# A Helical Minibinder on a Fibronectin Type-III Domain

Target, a fibronectin type-III domain-containing protein from *Xiphophorus maculatus* (possibly one domain of it): GVKQVVTNLSVFNVTTSSLFVYWTKPKGNSSFYRVHWKGGRINDQINVSETSLTISNLTAGEQYTITVSAVAADKLTEGKSETVVIYTSK

Starting binder, a 92-residue helical minibinder: GDEEAERAFRRSAERPPEEPSPRSLALMARGGHALLSRARDPEELEEIAREAARLQNYVYDHFDERSADRVHELWIEAARRNSRRLERLRRQ

Co-folded model of the target and the binder:
Amino acid sequence: GVKQVVTNLSVFNVTTSSLFVYWTKPKGNSSFYRVHWKGGRINDQINVSETSLTISNLTAGEQYTITVSAVAADKLTEGKSETVVIYTSK
Amino acid sequence: GDEEAERAFRRSAERPPEEPSPRSLALMARGGHALLSRARDPEELEEIAREAARLQNYVYDHFDERSADRVHELWIEAARRNSRRLERLRRQ
């Protein structure tokens, strides 16, 4: 299958318990995006149809690794993940 | 100023133009850039970036890929630049 890589993965509005993630869709058609975040005891994911997400209920002062991948329109092909690492506010 | 472009961006994020045109793309691009560049706090920046994200599929669906890439690069760079500025102000 065709690999799709999201671009410009960015994090804004970081608080003690939340952050906002934004990215640019990859070339080609995507059905949805898979967003995964991991830090401390938190290891969670969600599928979204838009290219942004507010992630809540995070632990303050913790490092999170956030990955986003696009799932192709055929729903069978998932592109390579793009990753950012960020700390929530203390 | 940028008022016409800003209104066009916000209207488009809510209801994209039925008949896309180079002018409508230019107004959306300029409006998003202005709004993202002048957001006063992180919550306002997030709100505008969310609007830009909603427009992303429309722009790629209705305009050539290179023009769409340029518009989205313009928006994300404005957002990143202002986010860094707001962070510096908060630390003062």
């Amino acid at each position: 299958g065709v690999k799709q890589v999201v671009t410009n993965l960015s994090v804004f509005n970081v608080t003690t318990s939340s952050l906002f993630v934004y990215w640019t869709k990859p070339k080609g058609n995507s059905s949805f995006y898979r967003v995964h975040w991991k830090g401390g005891r938190i290891n969670d994911q969600i599928n979204v149809s838009e290219t942004s997400l507010t992630i809540s209920n995070l632990t303050a002062g913790e490092q999170y690794t956030i990955t986003v991948s696009a799932v192709a329109a055929d729903k069978l092909t998932e592109g390579k993940s793009e990753t950012v690492v960020i700390y929530t506010s203390k | 100023g940028d008022e016409e472009a800003e209104r066009a961006f916000r209207r488009s994020a809510e209801r994209p133009p039925e008949e896309p045109s180079p002018r409508s793309l230019a107004l959306m691009a300029r409006g998003g850039h202005a709004l993202l560049s002048r957001a006063r706090d992180p919550e306002e920046l997030e709100e505008i970036a969310r609007e830009a994200a909603r427009l992303q599929n429309y722009v790629y669906d209705h305009f050539d890929e290179r023009s769409a890439d340029r518009v989205h690069e313009l928006w994300i760079e404005a957002a990143r630049r202002n986010s860094r500025r707001l962070e510096r102000l908060r630390r003062q």

Every structure and every binding outcome below is computed; none has been measured.

## The site

The target offers a strand surface with three aromatic residues, Phe12, Phe20 and Tyr22. Around it lie polar strand residues (Ser10, Ser52, Thr54) and loops carrying Asn13, Thr24, Thr51 and two positive charges, Lys25 and Lys27.

The binder covers this surface with helices 3 and 4. On helix 3, Leu45, Glu46, Ala49, Arg50 and Ala53 lie over or beside the aromatics, while Gln56 and Tyr60 reach the loops. On helix 4, Ile76, Ala79 and Ser83 sit against Phe12, and Glu65 pairs with Lys27.

Each step mutates two binder residues at once and is compared with the baseline, the best design so far. Because the mutations come in pairs, the effect of either one alone usually stays open.

## Step 1: R50V + N57W

In the baseline, Arg50 lies on the target's Phe20 and hydrogen-bonds to Thr54. Asn57 only just reaches Lys25. As for R50V + N57W, the binder is predicted to end up binding worse, so the baseline stands. Val50 still covers Phe20 and Trp57 now rests on Lys25, but valine cannot replace arginine's hydrogen bond to Thr54, which may be part of the cost.

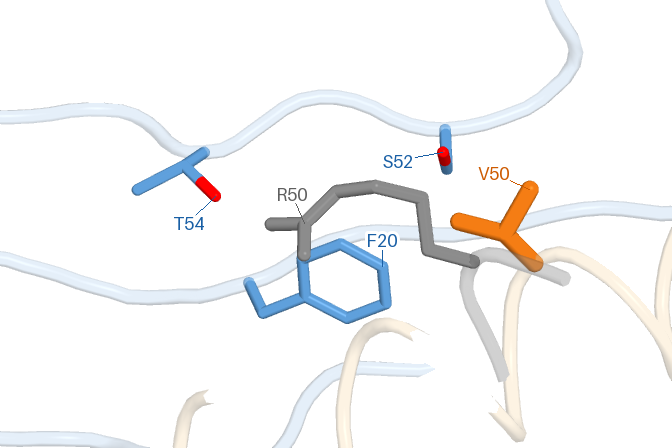
R50V close-up: old side chain gray, new one orange, target Phe20, Ser52 and Thr54 blue. Here and below, any dashes link polar atoms that lie close in one sampled model; the text follows the consensus of the predictions, so the two can differ.

## Step 2: E46Y + Y60D

Glu46 hydrogen-bonds to the target's Asn13 and Thr54 and also touches Phe20; Tyr60 lies against Thr24. The E46Y + Y60D variant shows far poorer predicted binding, and the baseline is kept. The model places neither new side chain reliably, so there are no contacts to interpret. One plausible factor is that tyrosine lacks the carboxylate that served Glu46.

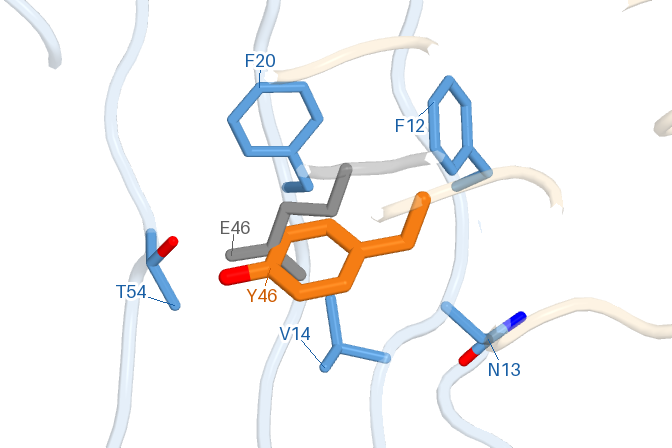
E46Y close-up, with target Phe12, Asn13, Val14, Phe20 and Thr54.

## Step 3: A53L + Q56R

Ala53 sits against the target's Tyr22 and Thr51, and Gln56 hydrogen-bonds to Thr51. Engineered into the running best, the A53L + Q56R pair is predicted to loosen binding to the target by a large margin. The baseline does not change. Neither new residue has a trustworthy position. Both are bulkier than what they replace, so crowding is a reasonable suspicion, though not a demonstrated one.

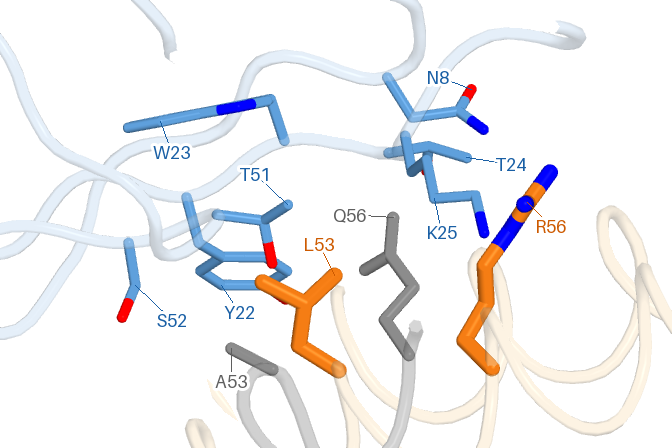
A53L and Q56R close-up, with target Tyr22, Trp23, Thr24, Thr51 and neighbors.

## Step 4: A52F + S83K

Ala52 is at the edge of contact with the target's Tyr22, while Ser83 touches Phe12. The binder bearing A52F + S83K is predicted to engage the target far less tightly than the running best does, and it is set aside. The new side chains cannot be placed with confidence. Both mutations add considerable size, which this surface may not accommodate.

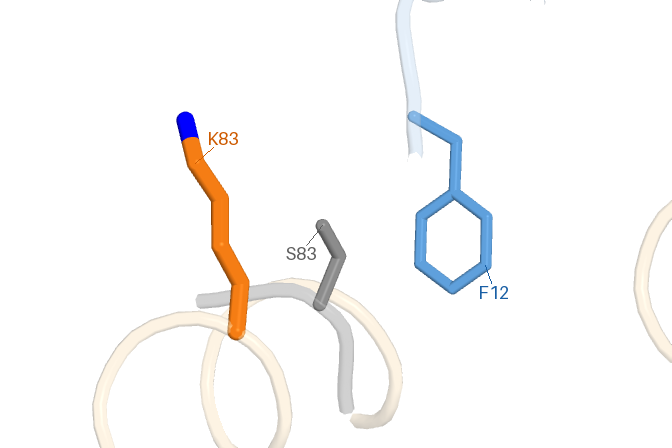
S83K close-up, with target Phe12.

## Step 5: A53E + E65D

Ala53 again starts against the target's Tyr22 and Thr51, and Glu65 forms a salt bridge with Lys27. As for A53E + E65D, the binder is expected to end up binding far worse; the baseline remains. Asp65 keeps the salt bridge. Glu53 gains hydrogen bonds to Ser52 and to the backbone of Thr51, but it loses Tyr22 and sits beside the target's Glu50, where like charges probably repel.

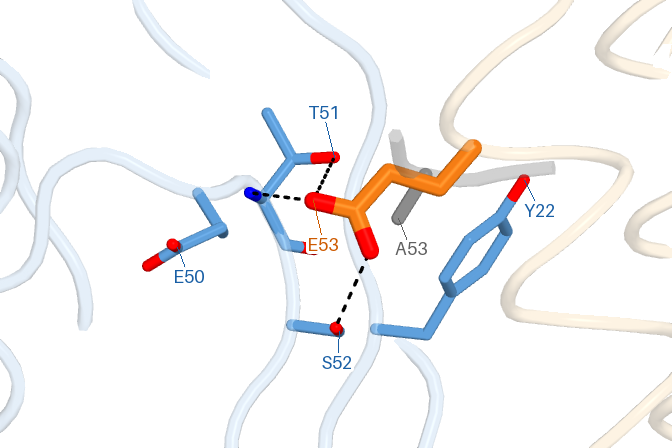
A53E close-up, with target Tyr22, Glu50, Thr51 and Ser52.

## Step 6: Q56K + S83D

Gln56 hydrogen-bonds to the target's Thr51, and Ser83 touches Phe12. The Q56K + S83D variant shows far better predicted binding. Both mutations are carried forward as the new baseline.

Lys56 now hydrogen-bonds to Thr24 and to the backbone of Trp23, and Asp83 does so to the backbone of Asn13. Nearby, Pro42 meets Thr15, Leu45 meets Asn13 and Glu46 meets Thr54. The likely reason is that these polar side chains suit the polar loops, though the pair does not show which mutation matters more.

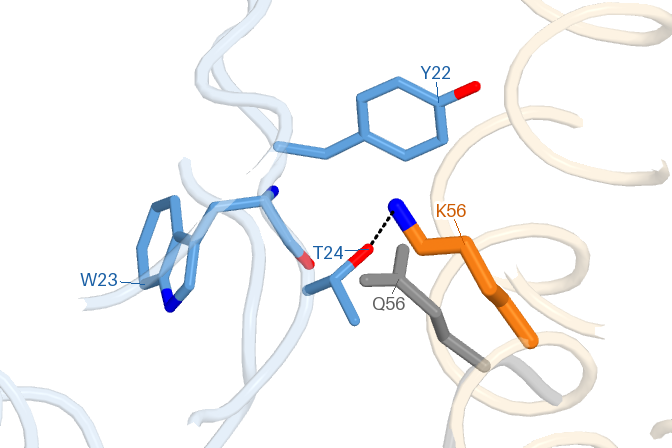
Q56K close-up, the old binder laid onto the new pose, with target Tyr22, Trp23 and Thr24.

## Step 7: A53L + K56R

Ala53 rests on the target's Tyr22; Lys56 holds Thr24 and the backbone of Trp23. Engineered into the running best, the A53L + K56R pair is predicted to loosen binding to the target greatly, and the baseline is retained. Neither new residue is placed dependably. Arginine keeps lysine's positive charge, so loss of charge cannot be the explanation; added bulk at one or both positions might be.

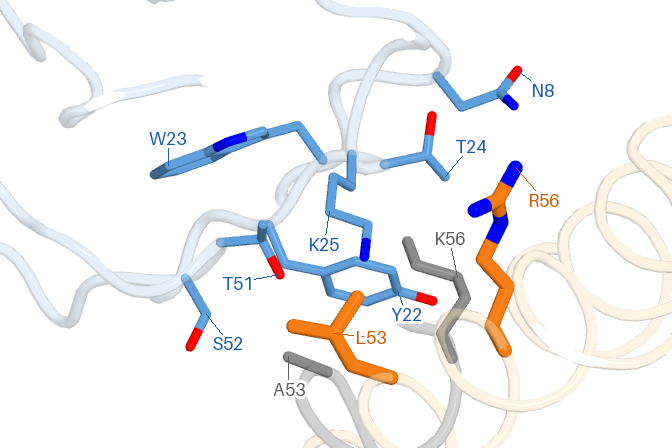
A53L and K56R close-up, with target Tyr22, Trp23, Thr24, Thr51 and neighbors.

## Step 8: R30E + Y60Q

Arg30, on helix 2, makes no steady contact with the target. Tyr60 lies against Thr24 and Lys25. The binder bearing R30E + Y60Q is predicted to engage the target more tightly than the running best does, and both mutations join the baseline.

Gln60 keeps Thr24, its side chain hydrogen-bonds to the backbone of Lys25, and its own backbone bonds to Lys27. Asn57 also gains Lys25, although Pro42, Leu45 and Lys56 each lose a contact. Glutamine's polarity probably suits this loop; Glu30 still touches nothing steadily, so its share is unclear.

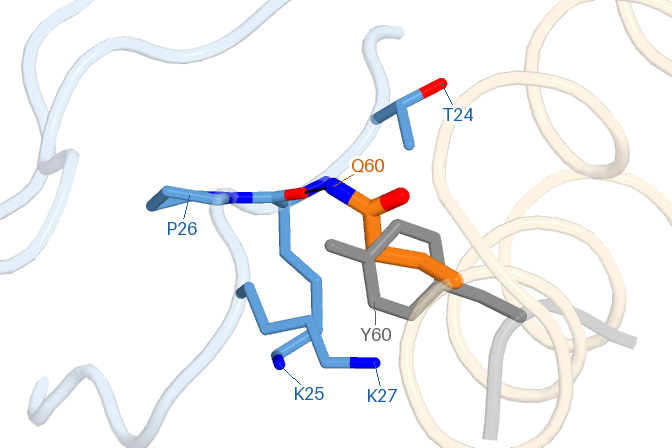
Y60Q close-up, with target Thr24, Lys25, Pro26 and Lys27.

## Step 9: K56R + N57D

Lys56 now covers the target's Tyr22 and hydrogen-bonds to Thr24. Asn57 hydrogen-bonds to Thr51 and to the backbone of Lys25. As for K56R + N57D, the binder is predicted to end up binding far worse, leaving the baseline as it was. Neither replacement has a reliable position. Asp57 should find Lys25 electrostatically agreeable, so simple charge matching does not account for the result.

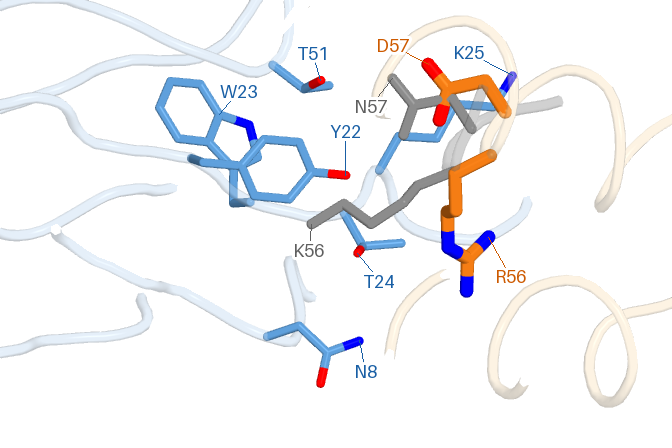
K56R and N57D close-up, with target Tyr22, Thr24, Lys25, Thr51 and neighbors.

## Step 10: R50I + N57E

Arg50 covers the target's Phe20 and hydrogen-bonds to Ser52 and Thr54; Asn57 binds Thr51 and the Lys25 backbone. The R50I + N57E variant shows far poorer predicted binding, and the baseline holds. Ile50 retains only Phe20, and Glu57 only packing against Lys25. Pro42, Lys56 and Gln60 each lose a contact too, while Asp83 gains Phe12. The lost hydrogen bonds at both mutated positions are the likeliest cost.

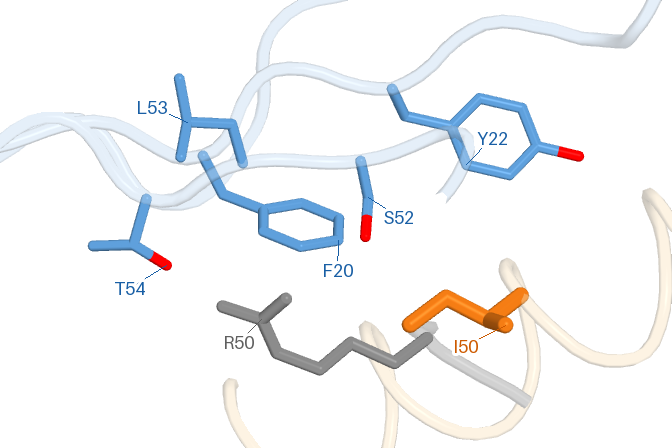
R50I close-up, with target Phe20, Tyr22, Ser52, Leu53 and Thr54.

## Step 11: A49E + A79T

Ala49 nestles against the target's Phe12 and Phe20, and Ala79 against Phe12. Engineered into the running best, the A49E + A79T pair is predicted to loosen binding to the target severely. The baseline is unchanged. The model gives no dependable placement for either residue. Glutamate would bring a charge to an aromatic surface, a poor match that may contribute.

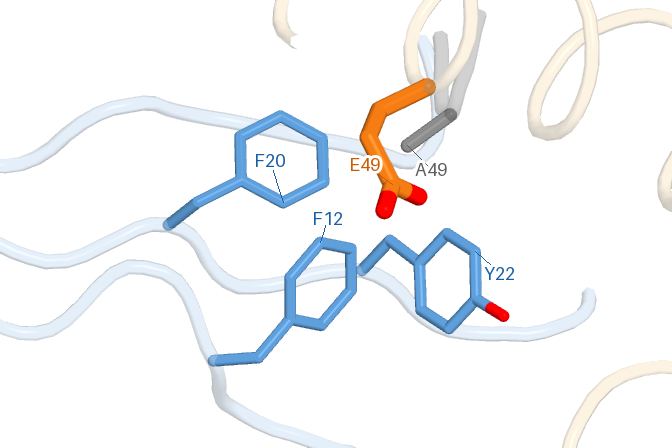
A49E close-up, the variant laid onto the earlier design's pose, with target Phe12, Phe20 and Tyr22.

## Step 12: R50H + Q60E

Arg50 serves the target's Phe20, Ser52 and Thr54; Gln60 serves Thr24, Lys25 and Lys27. The binder bearing R50H + Q60E is predicted to engage the target far less tightly than the running best does, so it is dropped. His50 keeps Phe20 and Ser52 but not Thr54. Glu60 gains a salt bridge with Lys27 yet loses the Lys25 backbone. Histidine's shorter reach may matter, and the new salt bridge evidently does not compensate.

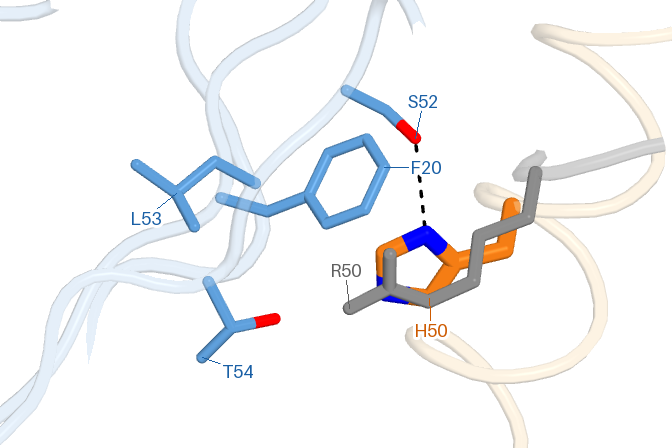
R50H close-up, with target Phe20, Ser52, Leu53 and Thr54.

## Step 13: E46N + R80V

Glu46 touches the target's Phe20 and hydrogen-bonds to Thr54, while the Arg80 side chain bonds to the backbone of Val11. As for E46N + R80V, the binder is predicted to end up binding far worse; the baseline stays. Asn46 turns to Asn13 and gives up Thr54. Val80 hardly meets Phe12 and, being nonpolar, cannot restore the bond to Val11, a plausible part of the loss.

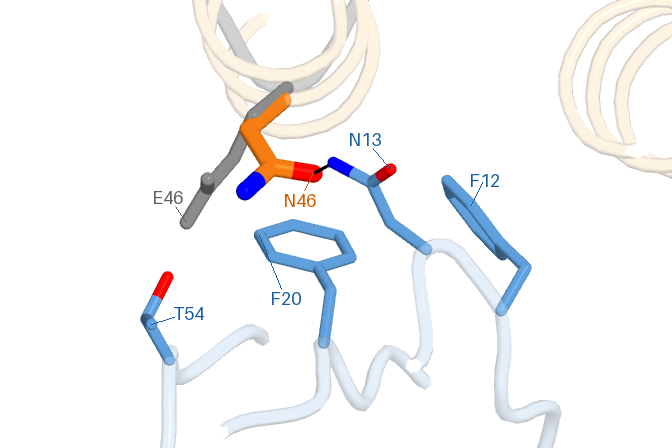
E46N close-up, with target Phe12, Asn13, Phe20 and Thr54.

## Step 14: K56W + I76Q

Lys56 touches the target's Tyr22 and hydrogen-bonds to Thr24. Ile76 fills in against Ser10, Phe12 and Tyr22. The K56W + I76Q variant shows far poorer predicted binding and is not adopted. Neither side chain can be located confidently. Glutamine puts a polar group where a greasy one faced two aromatics, which may well be unfavorable.

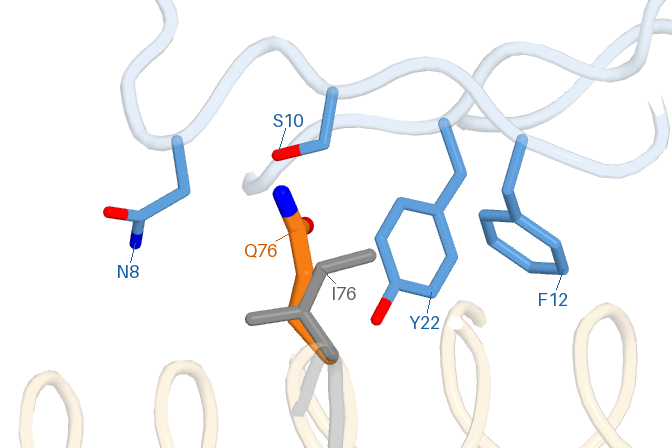
I76Q close-up, the variant laid onto the earlier design's pose, with target Asn8, Ser10, Phe12 and Tyr22.

## Step 15: N57D + A79N

Asn57 bonds to the target's Thr51 and the Lys25 backbone; Ala79 sits on Phe12. Engineered into the running best, the N57D + A79N pair is predicted to loosen binding to the target substantially, and the baseline persists. Asp57 keeps both hydrogen bonds and Asn79 keeps Phe12, though Leu45, Arg50 and Gln60 each lose a contact. The local contacts do not explain so large a drop.

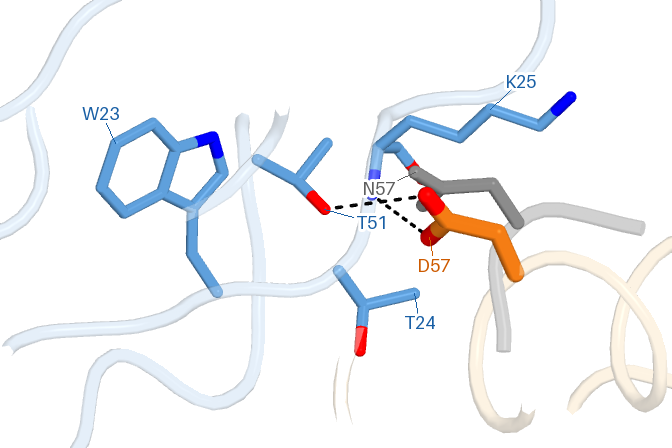
N57D close-up, with target Trp23, Thr24, Lys25 and Thr51.

## Step 16: K56I + I76M

Lys56 and Ile76 both touch the target's Tyr22; Lys56 also bonds to Thr24, and Ile76 covers Ser10 and Phe12. The binder bearing K56I + I76M is predicted to engage the target far less tightly than the running best does, so the baseline continues. Ile56 retains only packing on Thr24, and Met76 only Ser10. Arg80 also loses the Val11 backbone. Reduced aromatic coverage is a likely contributor.

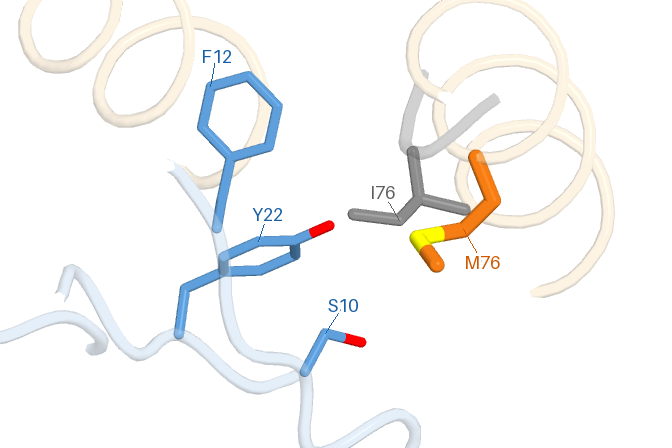
I76M close-up, with target Ser10, Phe12 and Tyr22.

## Step 17: E46T + E65Y

Glu46 holds the target's Phe20 and Thr54, whereas Glu65 now only grazes Thr7. As for E46T + E65Y, the binder is predicted to end up binding far worse, and the baseline is preserved. Neither new residue is positioned reliably. Threonine is shorter than glutamate and uncharged, so it may fail to do the same job at position 46.

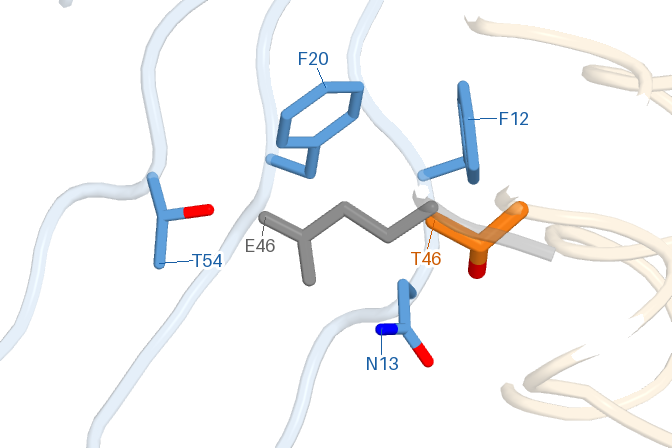
E46T close-up, with target Phe12, Asn13, Phe20 and Thr54.

## Step 18: A49L + A53N

Ala49 lies on the target's Phe12 and Phe20, and Ala53 on Tyr22. The A49L + A53N variant shows far poorer predicted binding, and the baseline survives. Yet Leu49 adds Tyr22, and Asn53 adds hydrogen bonds to Thr51. Elsewhere, Leu45 loses Phe12 and Asn57 loses the Lys25 backbone. Larger side chains may disturb the helix's fit, despite their own extra contacts.

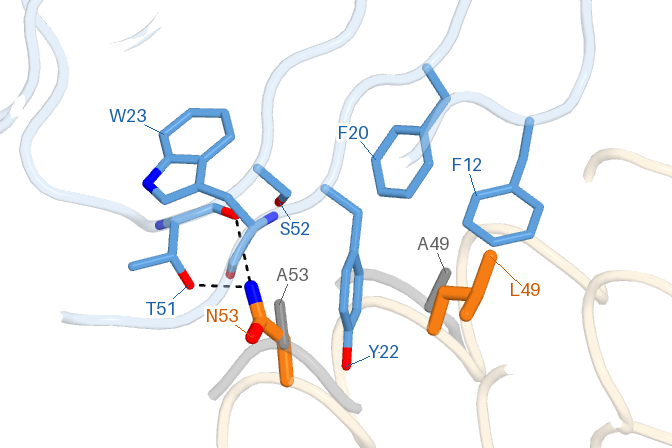
A49L and A53N close-up, with target Phe12, Phe20, Tyr22, Thr51 and neighbors.

## Step 19: Q60N + E65L

Gln60 contacts the target's Thr24, Lys25 and Lys27; Glu65 barely reaches Thr7. Engineered into the running best, the Q60N + E65L pair is predicted to loosen binding to the target markedly, and the baseline is kept. Asn60 preserves all three contacts, while Leu65 makes none that is steady. Asp69, His72 and Arg80 each lose a contact, but nothing at the mutated positions clearly explains the result.

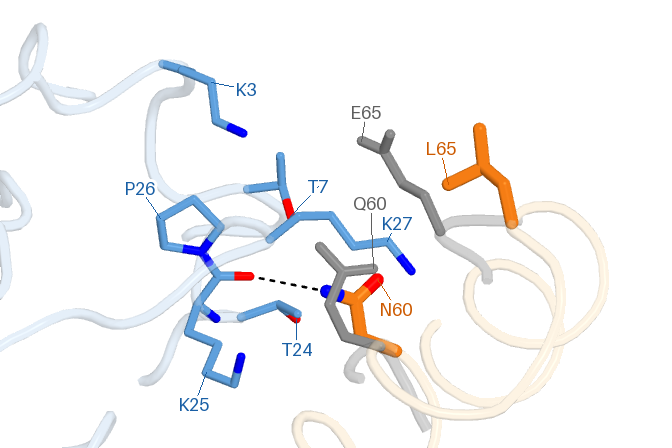
Q60N and E65L close-up, with target Thr7, Thr24, Lys25, Lys27 and neighbors.

## The final design

The best design is the baseline from step 8, carrying R30E, Q56K, Y60Q and S83D. It is predicted to bind far better than the starting binder.

Final binder: GDEEAERAFRRSAERPPEEPSPRSLALMAEGGHALLSRARDPEELEEIAREAARLKNYVQDHFDERSADRVHELWIEAARRNDRRLERLRRQ

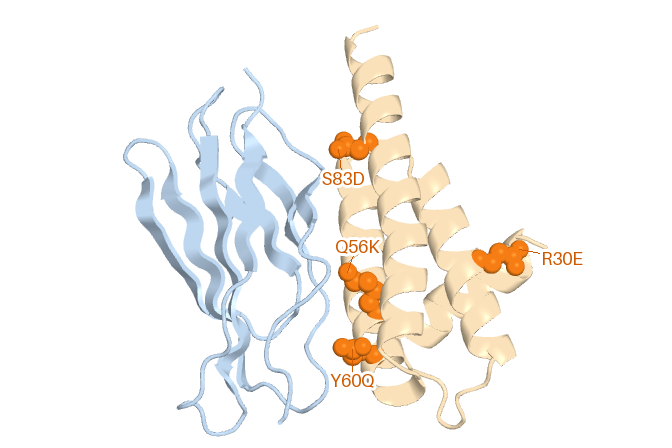
The whole final complex: target pale blue, binder pale orange, side chains changed from the start as orange spheres.

## What this target wants from a binder

The predictions favor small residues where helices 3 and 4 press on the aromatic surface. Ala49, Ala53 and Ala79 face Phe12, Phe20 and Tyr22, and every larger replacement tried there belongs to a pair predicted to be far worse. Ile76 supplies greasy cover; neither glutamine nor methionine is favored in its place.

Around that core, the predictions favor side chains that combine reach with hydrogen bonding. Arg50 covers Phe20 and bonds to Ser52 and Thr54; valine, isoleucine and histidine all lose Thr54. Glu46 also holds Thr54, and Arg80 the Val11 backbone.

At the loops, the favored set is Lys56 for Thr24, Asn57 for Thr51 and Lys25, Gln60 for Lys25 and Lys27, and Asp83 for Asn13. Close relatives are not safe substitutes: K56R, N57D, Q60E and Q60N all appear in losing pairs, even where contacts survive.

What to avoid, then, is bulk or charge against the aromatics, and trading a hydrogen-bonding side chain for a purely greasy one at the rim. Contact counting alone is also a poor guide, as A49L + A53N shows. Since all mutations came in pairs, these remain preferences of position, not proven single effects, and the roles of positions 30, 52 and 65 stay unresolved.